The target is a DUF3892 domain-containing protein from Halorubrum, possibly one domain of a longer chain. The site is a patch of strands and loops mixing aromatic, acidic and glycine residues, and the binder is a 124-residue nanobody.

Target sequence: MPNPDYVITEVSYDNDHSRITHVKRAVYDDSENTFGSESVTSRQTVVNSIESGDEYYTVPPDGNGGYTWGDSVDVVNINGEKFIRTDGNRVRGDNLGELPEF

Starting nanobody: QVQLVESGGGLVQAGGSLTLSCVASGRTFSTYVMGWFRQAPGKEREFVAAIGRSSDRTNYADSVKGRFTISRDDAKNTVYLQMNSLKPEETAVYYCAALSGLGHPYRVASYNYWGQGTQVTVSS

Predicted starting complex, target first:
């Protein structure tokens, strides 16, 4: 079972759909397998949080009113530019997989 | 599958107290986060209280904090809602609900199983 510090439930991309602007994140409670209230959080805050050692996972809807575990979120640094990805690929672009957009 | 059966609803005067019970059957009770929700006529179902898989993990709607207490007894497969200092605007059908996986305890959509509800009527 994943045990992140935060979960990401929704994502906001720029007009080109190439860069994340914000996410909705919540603190994960591993003892309860629940997460708390979501907050809209900037891309830079997520990058700083991950680089400080916080672990993030995506949690897409399961289609039945609940949520399912997605993938861990990493920061990939390419020539000094940082990207947020769930697939670990060294590709110039953000990608959190298939999350609801807001 | 779990079946949830609420009891303890009824008519009570404003300022009075009432205890709701919800008995879970057919499944392991201790694996669920348990919640109470309510729905007044013409309104959306709203969160009242939740109790975690651990009984010390409780959450309350702001409107009921300090007056309502949720508790659970895993040996009896039962969750309780003690309601004190009841107000007329708390007249509603009260629903017991169980959350079986990853979810948000305040959200209707996170709960997988629901009881049929019990009517609470608070008269002035």
């Amino acid at each position: 079972m994943p045990n992140p510090d935060y979960v990401i439930t929704e994502v906001s991309y720029d007009n080109d759909h190439s860069r994340i602007t914000h996410v909705k994140r919540a603190v994960y409670d591993d003892s309860e397998n629940t997460f708390g209230s979501e907050s809209v959080t900037s891309r830079q805050t997520v990058v700083n949080s991950i680089e400080s050692g916080d672990e993030y996972y995506t949690v897409p809807p399961d289609g039945n009113g609940g949520y399912t575990w997605g993938d861990s979120v990493d920061v990939v640094n390419i020539n000094g530019e940082k990207f947020i990805r769930t697939d670990g690929n060294r590709v110039r672009g953000d990608n959190l997989g298939e999350l609801p957009e807001f | 599958q779990v079946q949830l059966v609420e009891s303890g609803g009824g008519l009570v005067q404003a300022g009075g107290s009432l205890t709701l019970s919800c008995v879970a059957s057919g499944r392991t009770f201790s694996t669920y986060v348990m919640g109470w929700f309510r729905q007044a006529p013409g309104k959306e179902r709203e969160f009242v209280a939740a109790i975690g898989r651990s009984s010390d993990r409780t959450n309350y709607a702001d409107s009921v904090k300090g007056r309502f207490t949720i508790s659970r007894d895993d040996a009896k497969n039962t969750v309780y809602l003690q309601m004190n200092s009841l107000k007329p605007e708390e007249t509603a059908v009260y629903y017991c609900a169980a959350l079986s996986g990853l979810g948000h305890p305040y959200r209707v959509a996170s709960y997988n199983y629901w009881g049929q509800g019990t009517q609470v009527t608070v008269s002035s």

Numbering is sequential along each chain, not by an antibody scheme. Every structure and every verdict on binding here is computed, not measured.

At the start, the binder's CDR2 loop meets target D29, S31 and E32. Its CDR3 lies along target N33 to E38 and reaches G65, Y67 and W69. Each candidate is made from, and compared with, the best design so far, called the reference. All substitutions are in the binder.

## Candidate 1

Problem: What does R53K+G103E, spanning CDR2 and CDR3, do to the starting design?

Solution: It is predicted to be very harmful. In the reference, binder R53 hydrogen-bonds to target E32, and binder G103 pairs backbone to backbone with target F35. The candidate has no reliable placement, so neither substitution can be singled out.

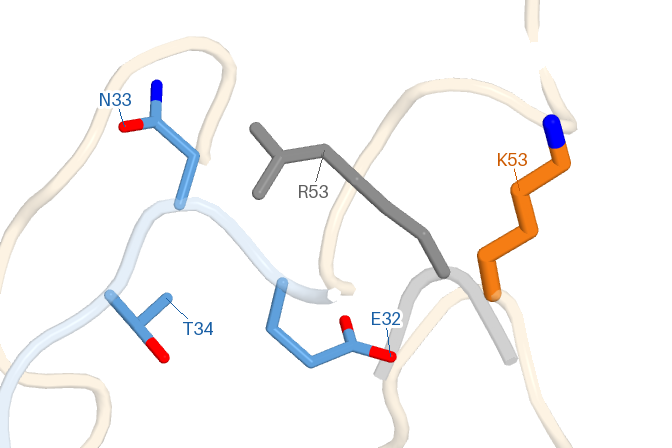
R53K laid onto the reference pose near target E32, N33 and T34, with the old side chain gray, the new one orange and the target blue. Here and below, any dashes link polar atoms that lie close in one sampled model; some don't hold up in repeat predictions, and the text doesn't count them.

## Candidate 2

Problem: How does L102R+P105F fare in CDR3?

Solution: The prediction is strongly harmful, with no dependable pose. Binder L102 normally nestles among target Y28, F35, Y67 and W69, while P105 rests on target T34. A charge may suit that aromatic cluster poorly, though the bulky phenylalanine could also be responsible.

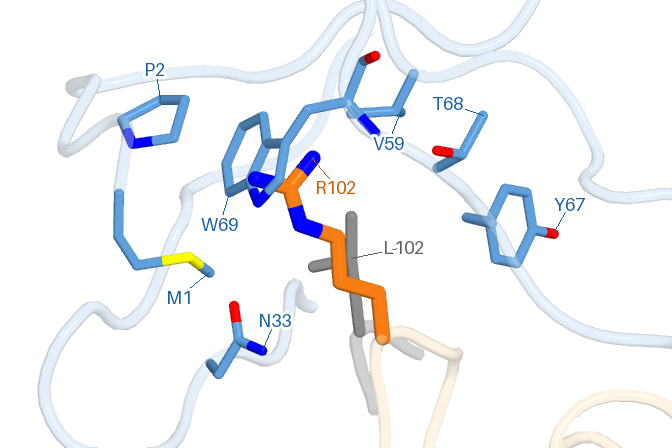
L102R laid onto the reference pose near target N33, Y67 and W69.

## Candidate 3

Problem: What follows from H104F+A109S, both in CDR3?

Solution: This pair is predicted to be very helpful and becomes the reference. Binder H104 lay against target F35 and G36 and hydrogen-bonded to the backbone of G36 and S37. F104 gives up those bonds but extends its packing to target T9, A26, E38 and Y67. Binder S109 only grazes target G65 and G66, and Y106 gains a bond to the target G36 backbone. Broader nonpolar contact plausibly explains the gain, although neither substitution is tested alone.

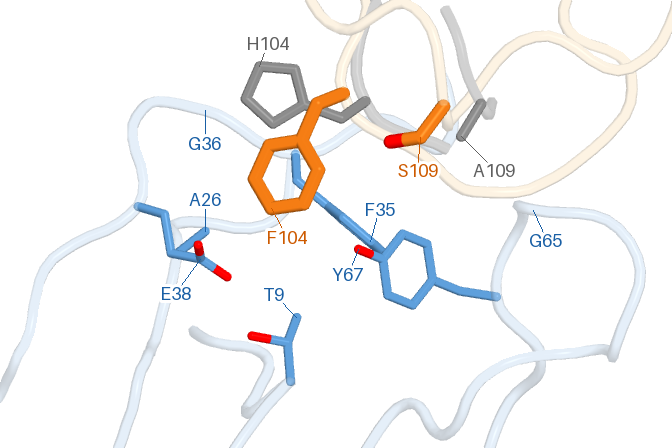
H104F+A109S with target T9, A26, F35, G65 and Y67.

## Candidate 4

Problem: What happens when G52L+G103R replaces a glycine in each of CDR2 and CDR3?

Solution: A very harmful effect is predicted. Binder L52 presses on target E32, while R103 keeps the backbone bond to target F35 and adds a salt bridge with D62. Binder P105 loses target T34. Despite the added contacts, these loops may need glycine's small size or flexibility.

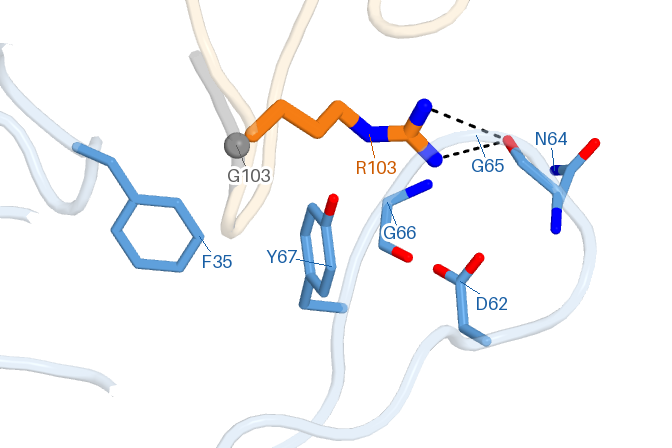
G103R with target F35, D62 and N64.

## Candidate 5

Problem: Does the conservative pair R53K+F104Y matter?

Solution: It is predicted to be harmless but no better, so the reference stays. Binder K53 retains one hydrogen bond to target E32. Y104 keeps most of the ring's packing and adds a bond to target E38. Lysine's acceptance here casts suspicion on G103E in candidate 1.

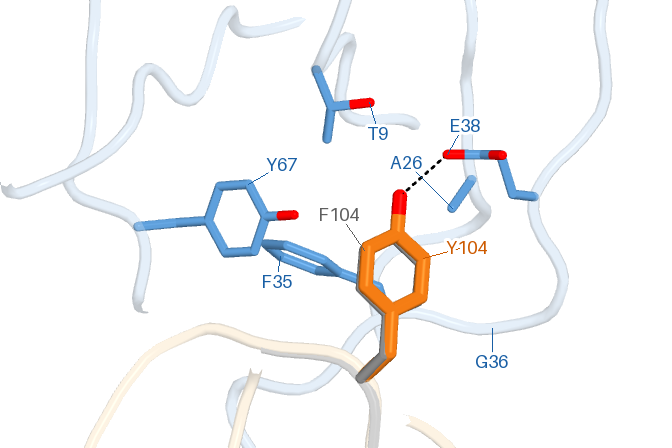
F104Y with target F35, E38 and Y67.

## Candidate 6

Problem: What if R53S+R57K replaces both of these CDR2 arginines?

Solution: The change is predicted to be harmful. Binder S53 still bonds to target E32. K57 preserves the salt bridge with target D29 but loses arginine's bond to S31 and its packing on E32. Keeping that salt bridge seems insufficient.

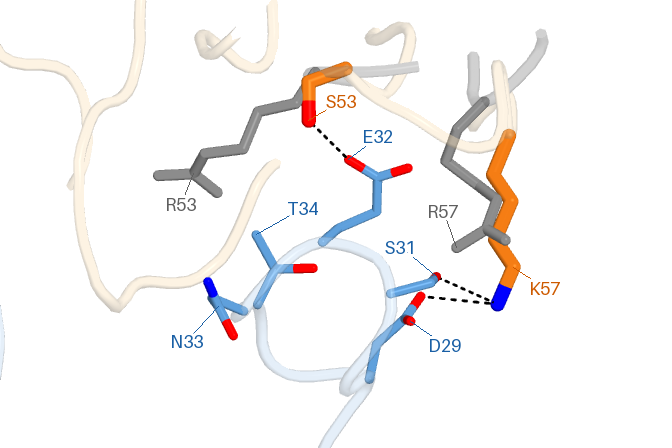
R53S+R57K with target D29, S31 and E32.

## Candidate 7

Problem: How does CDR3 take P105L+N112A?

Solution: The pair is predicted to be severely harmful. Binder L105 trades proline's packing on target T34 for a backbone bond to F35, and A112 loses a faint contact with target N64. Nearby, binder F104 loses target A26 and Y106 its bond to G36, suggesting that proline helps shape the loop.

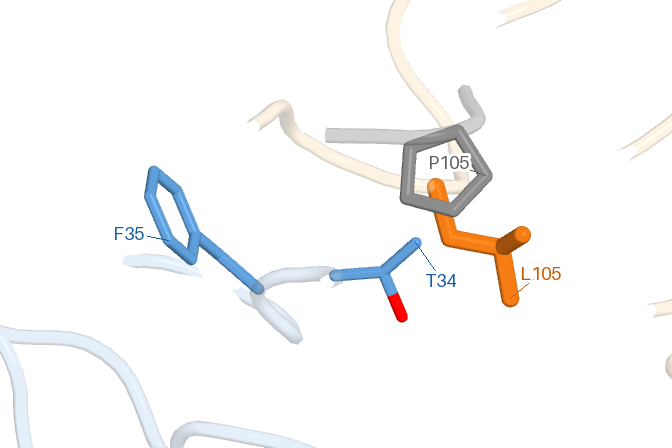
P105L with target T34 and F35.

## Candidate 8

Problem: What comes of shrinking one CDR3 side chain and enlarging another with L102V+S109Y?

Solution: The predicted effect is harmful. Binder V102 stays in the aromatic cluster but no longer reaches target T68. Y109 adds packing on target G65 and Y67 and a backbone bond to G66. Leucine's extra reach may matter, or tyrosine may be too large.

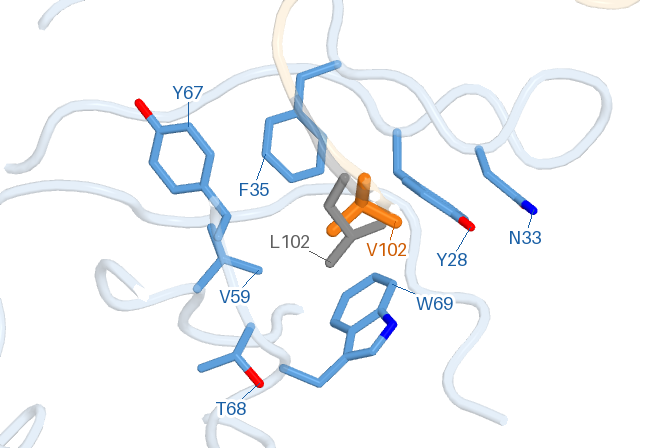
L102V with target F35, Y67, T68 and W69.

## Candidate 9

Problem: What do two asparagines, R53N+G103N, bring?

Solution: They are predicted to be very harmful. Binder N103 keeps the bond to target F35 and adds contacts with G65 and Y67. However, N53 keeps only one bond to target E32, and binder S54 and R57 lose theirs to E32 and S31, respectively. Either the loosened CDR2 or the missing glycine could be responsible.

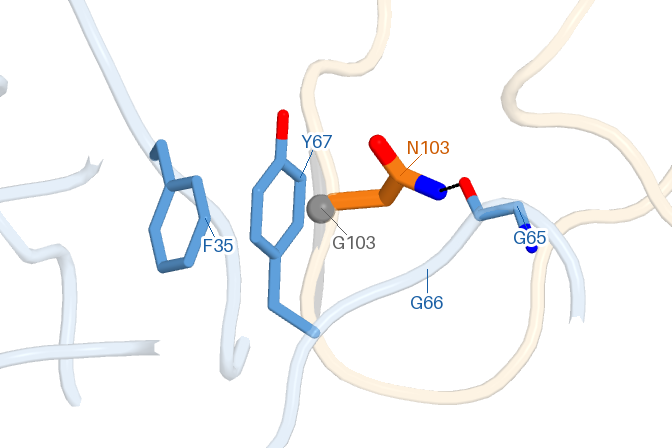
G103N with target F35, G65 and Y67.

## Candidate 10

Problem: Where does V33N+R57H, in CDR1 and CDR2, lead?

Solution: It comes out as harmful in the prediction. Binder N33 bonds to the backbone of target E32, which valine only brushed. H57 also bonds to E32 but gives up target D29 and S31. The new polar contacts apparently fail to repay the cost of the pair.

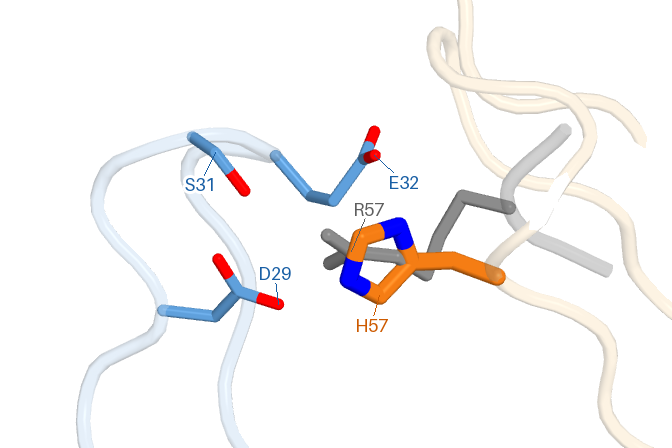
R57H with target D29, S31 and E32.

## Candidate 11

Problem: What about the CDR3 neighbors G103K+F104Q?

Solution: Together they are predicted to be strongly harmful. Binder K103 keeps the backbone bond to target F35 and touches G66. Q104 hydrogen-bonds to target G36, E38 and Y67 but packs only against F35. Polar bonds may be a poor substitute for a ring, though the glycine is lost too.

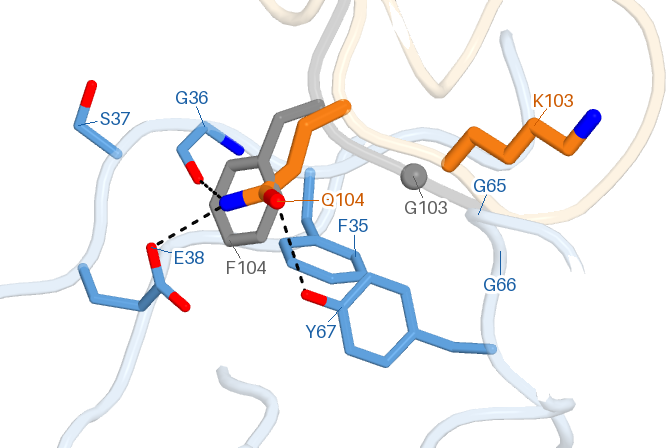
G103K+F104Q with target F35, G36, E38 and Y67.

## Candidate 12

Problem: How does S54T+Y106R, in CDR2 and CDR3, compare?

Solution: It is predicted to be very harmful. In the reference, binder S54 bonds through its backbone to target E32, and Y106 lies against and bonds to target G36. The candidate cannot be placed with confidence, leaving the cause open.

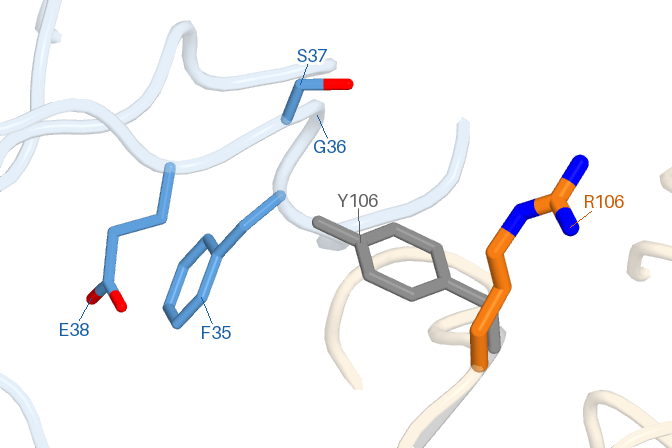
Y106R laid onto the reference pose near target G36, S37 and E38.

## Candidate 13

Problem: What does S54H+R57M do in CDR2?

Solution: The prediction is harmless, with no gain, and the reference stands. Binder H54 keeps the backbone bond to target E32. M57 still packs on E32 but loses target D29 and S31. The salt bridge therefore looks dispensable, at least in this pairing.

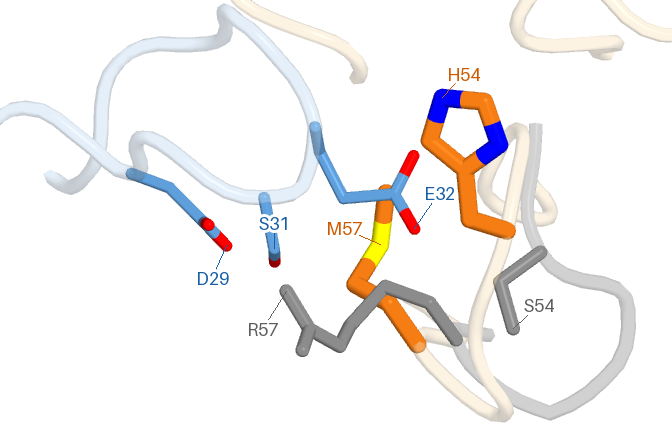
S54H+R57M with target D29, S31 and E32.

## Candidate 14

Problem: What is the effect of G52S+L102V, in CDR2 and CDR3?

Solution: It is predicted to be severely harmful, and no credible pose emerges. Binder G52 normally skims target E32, while L102 sits in the aromatic cluster. Valine still allowed a pose in candidate 8, hinting that even serine is unwelcome at 52.

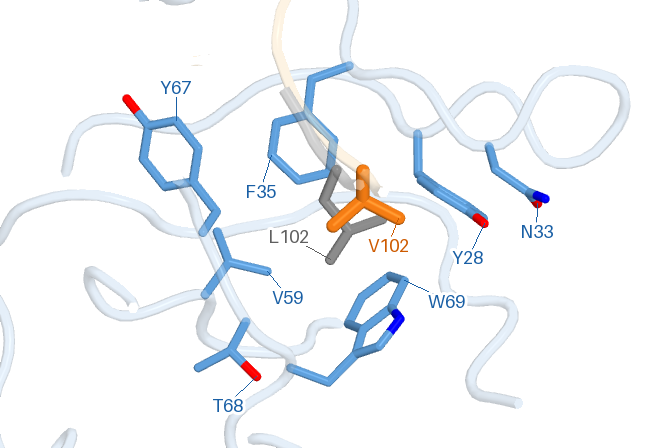
L102V with target F35, Y67 and W69.

## Candidate 15

Problem: How do two hydrophobic substitutions, G52L+R107F, perform?

Solution: Their predicted effect is very harmful. Binder L52 again leans on target E32. F107 forfeits arginine's salt bridge with target E38 and only brushes Y67. The lost charge pair is a plausible cause, but G52L may contribute.

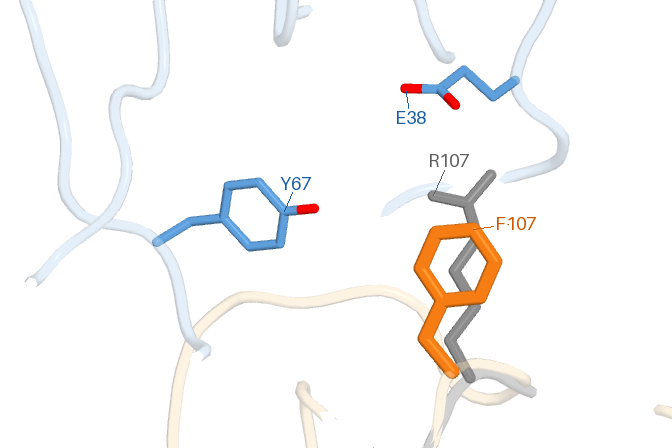
R107F with target E38 and Y67.

## Candidate 16

Problem: What does V33K+L102F change, across CDR1 and CDR3?

Solution: The candidate is predicted to be very harmful, and its placement is uncertain. Binder V33 sits at the edge of target E32 and T34, with L102 among the aromatics. Either larger side chain might crowd the interface.

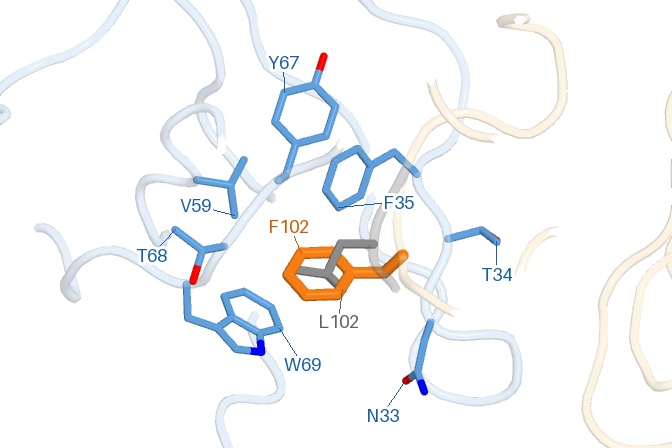
L102F with target F35, Y67 and W69.

## Candidate 17

Problem: How does CDR3 respond to S100E+S109P?

Solution: The pair is predicted to be helpful and is carried forward as the reference. Binder P109 settles on target G65, which serine only grazed, and Y106 gains a bond to the target E38 backbone. Position 100 makes no lasting target contact before or after. Proline may stiffen the loop usefully, but its share is not isolated.

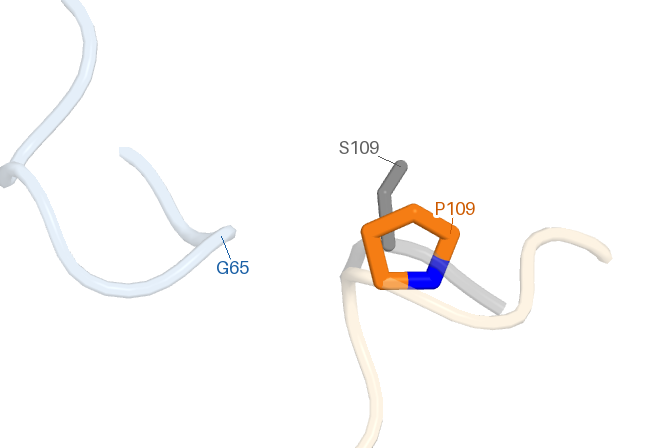
S109P with target G65.

## Candidate 18

Problem: What results from R57L+G103E, in CDR2 and CDR3?

Solution: A strongly harmful result is predicted, without a trustworthy pose. Leucine cannot reproduce binder R57's bonds to target D29 and S31, but neither could the tolerated methionine. Suspicion again falls on replacing binder G103, which lies against target F35, with an acid.

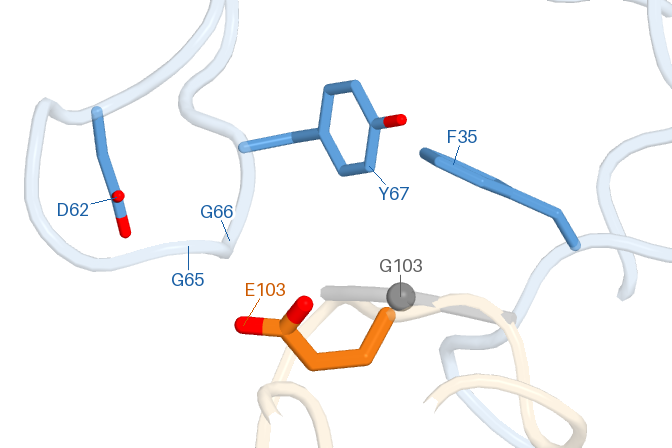
G103E with target F35, D62 and Y67.

## Candidate 19

Problem: What is the verdict on S54D+F104V, in CDR2 and CDR3?

Solution: It is predicted to be very harmful. Binder V104 touches only target F35, surrendering T9, E38 and Y67. D54 keeps its backbone bond to target E32 but brings like charges together, and binder R53 loses a bond to E32. Both lost packing and repulsion may contribute.

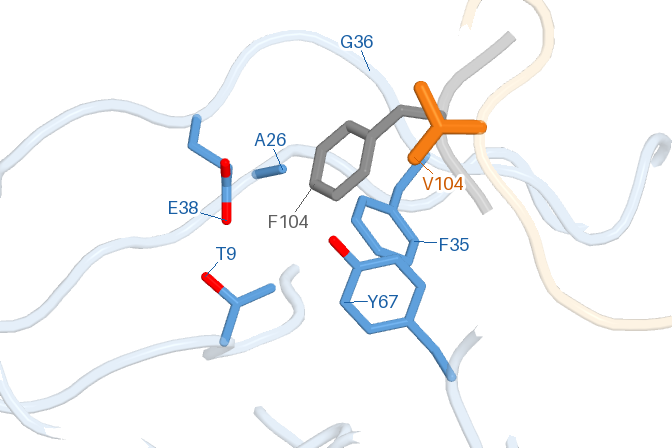
F104V with target T9, F35, E38 and Y67.

## What this target wants

The best design is candidate 17, which carries S100E+H104F+A109P relative to the start. It is predicted to bind far better than the starting nanobody, with a confidently modelled interface.

Final nanobody: QVQLVESGGGLVQAGGSLTLSCVASGRTFSTYVMGWFRQAPGKEREFVAAIGRSSDRTNYADSVKGRFTISRDDAKNTVYLQMNSLKPEETAVYYCAALEGLGFPYRVPSYNYWGQGTQVTVSS

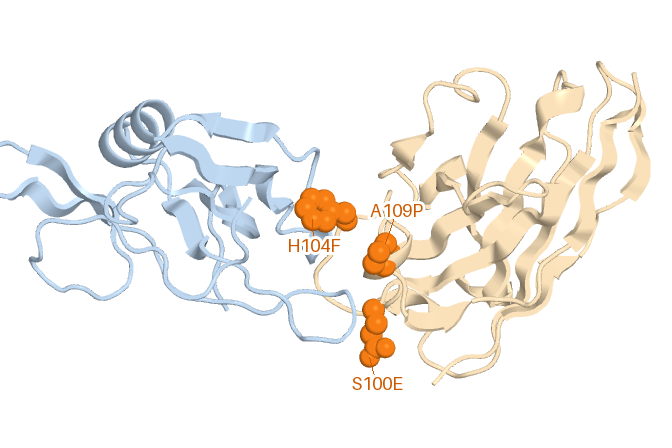
The final complex, with the target pale blue, the binder pale orange and side chains that differ from the start as orange spheres.

The predictions favor a binder whose CDR3 carries most of the interface: leucine at 102 among target F35, Y67 and W69, glycine at 103 against the F35 backbone, and phenylalanine or tyrosine at 104 over T9, F35, E38 and Y67. They also favor keeping binder P105 on target T34, Y106 along G36 to E38, and R107 paired with E38. Proline at 109, against target G65, is favored together with E100.

In CDR2, the predictions favor glycine at 52 and arginine or lysine at 53, beside target E32. Binder 54 bonds through its backbone and 57 packs on E32, with serine and arginine or histidine and methionine serving about equally.

Because substitutions come in pairs, the cautions are inferences. The predictions argue against replacing binder G52 or G103, resizing or charging L102, putting a small or nonaromatic polar residue at 104, and trading close packing for extra hydrogen bonds.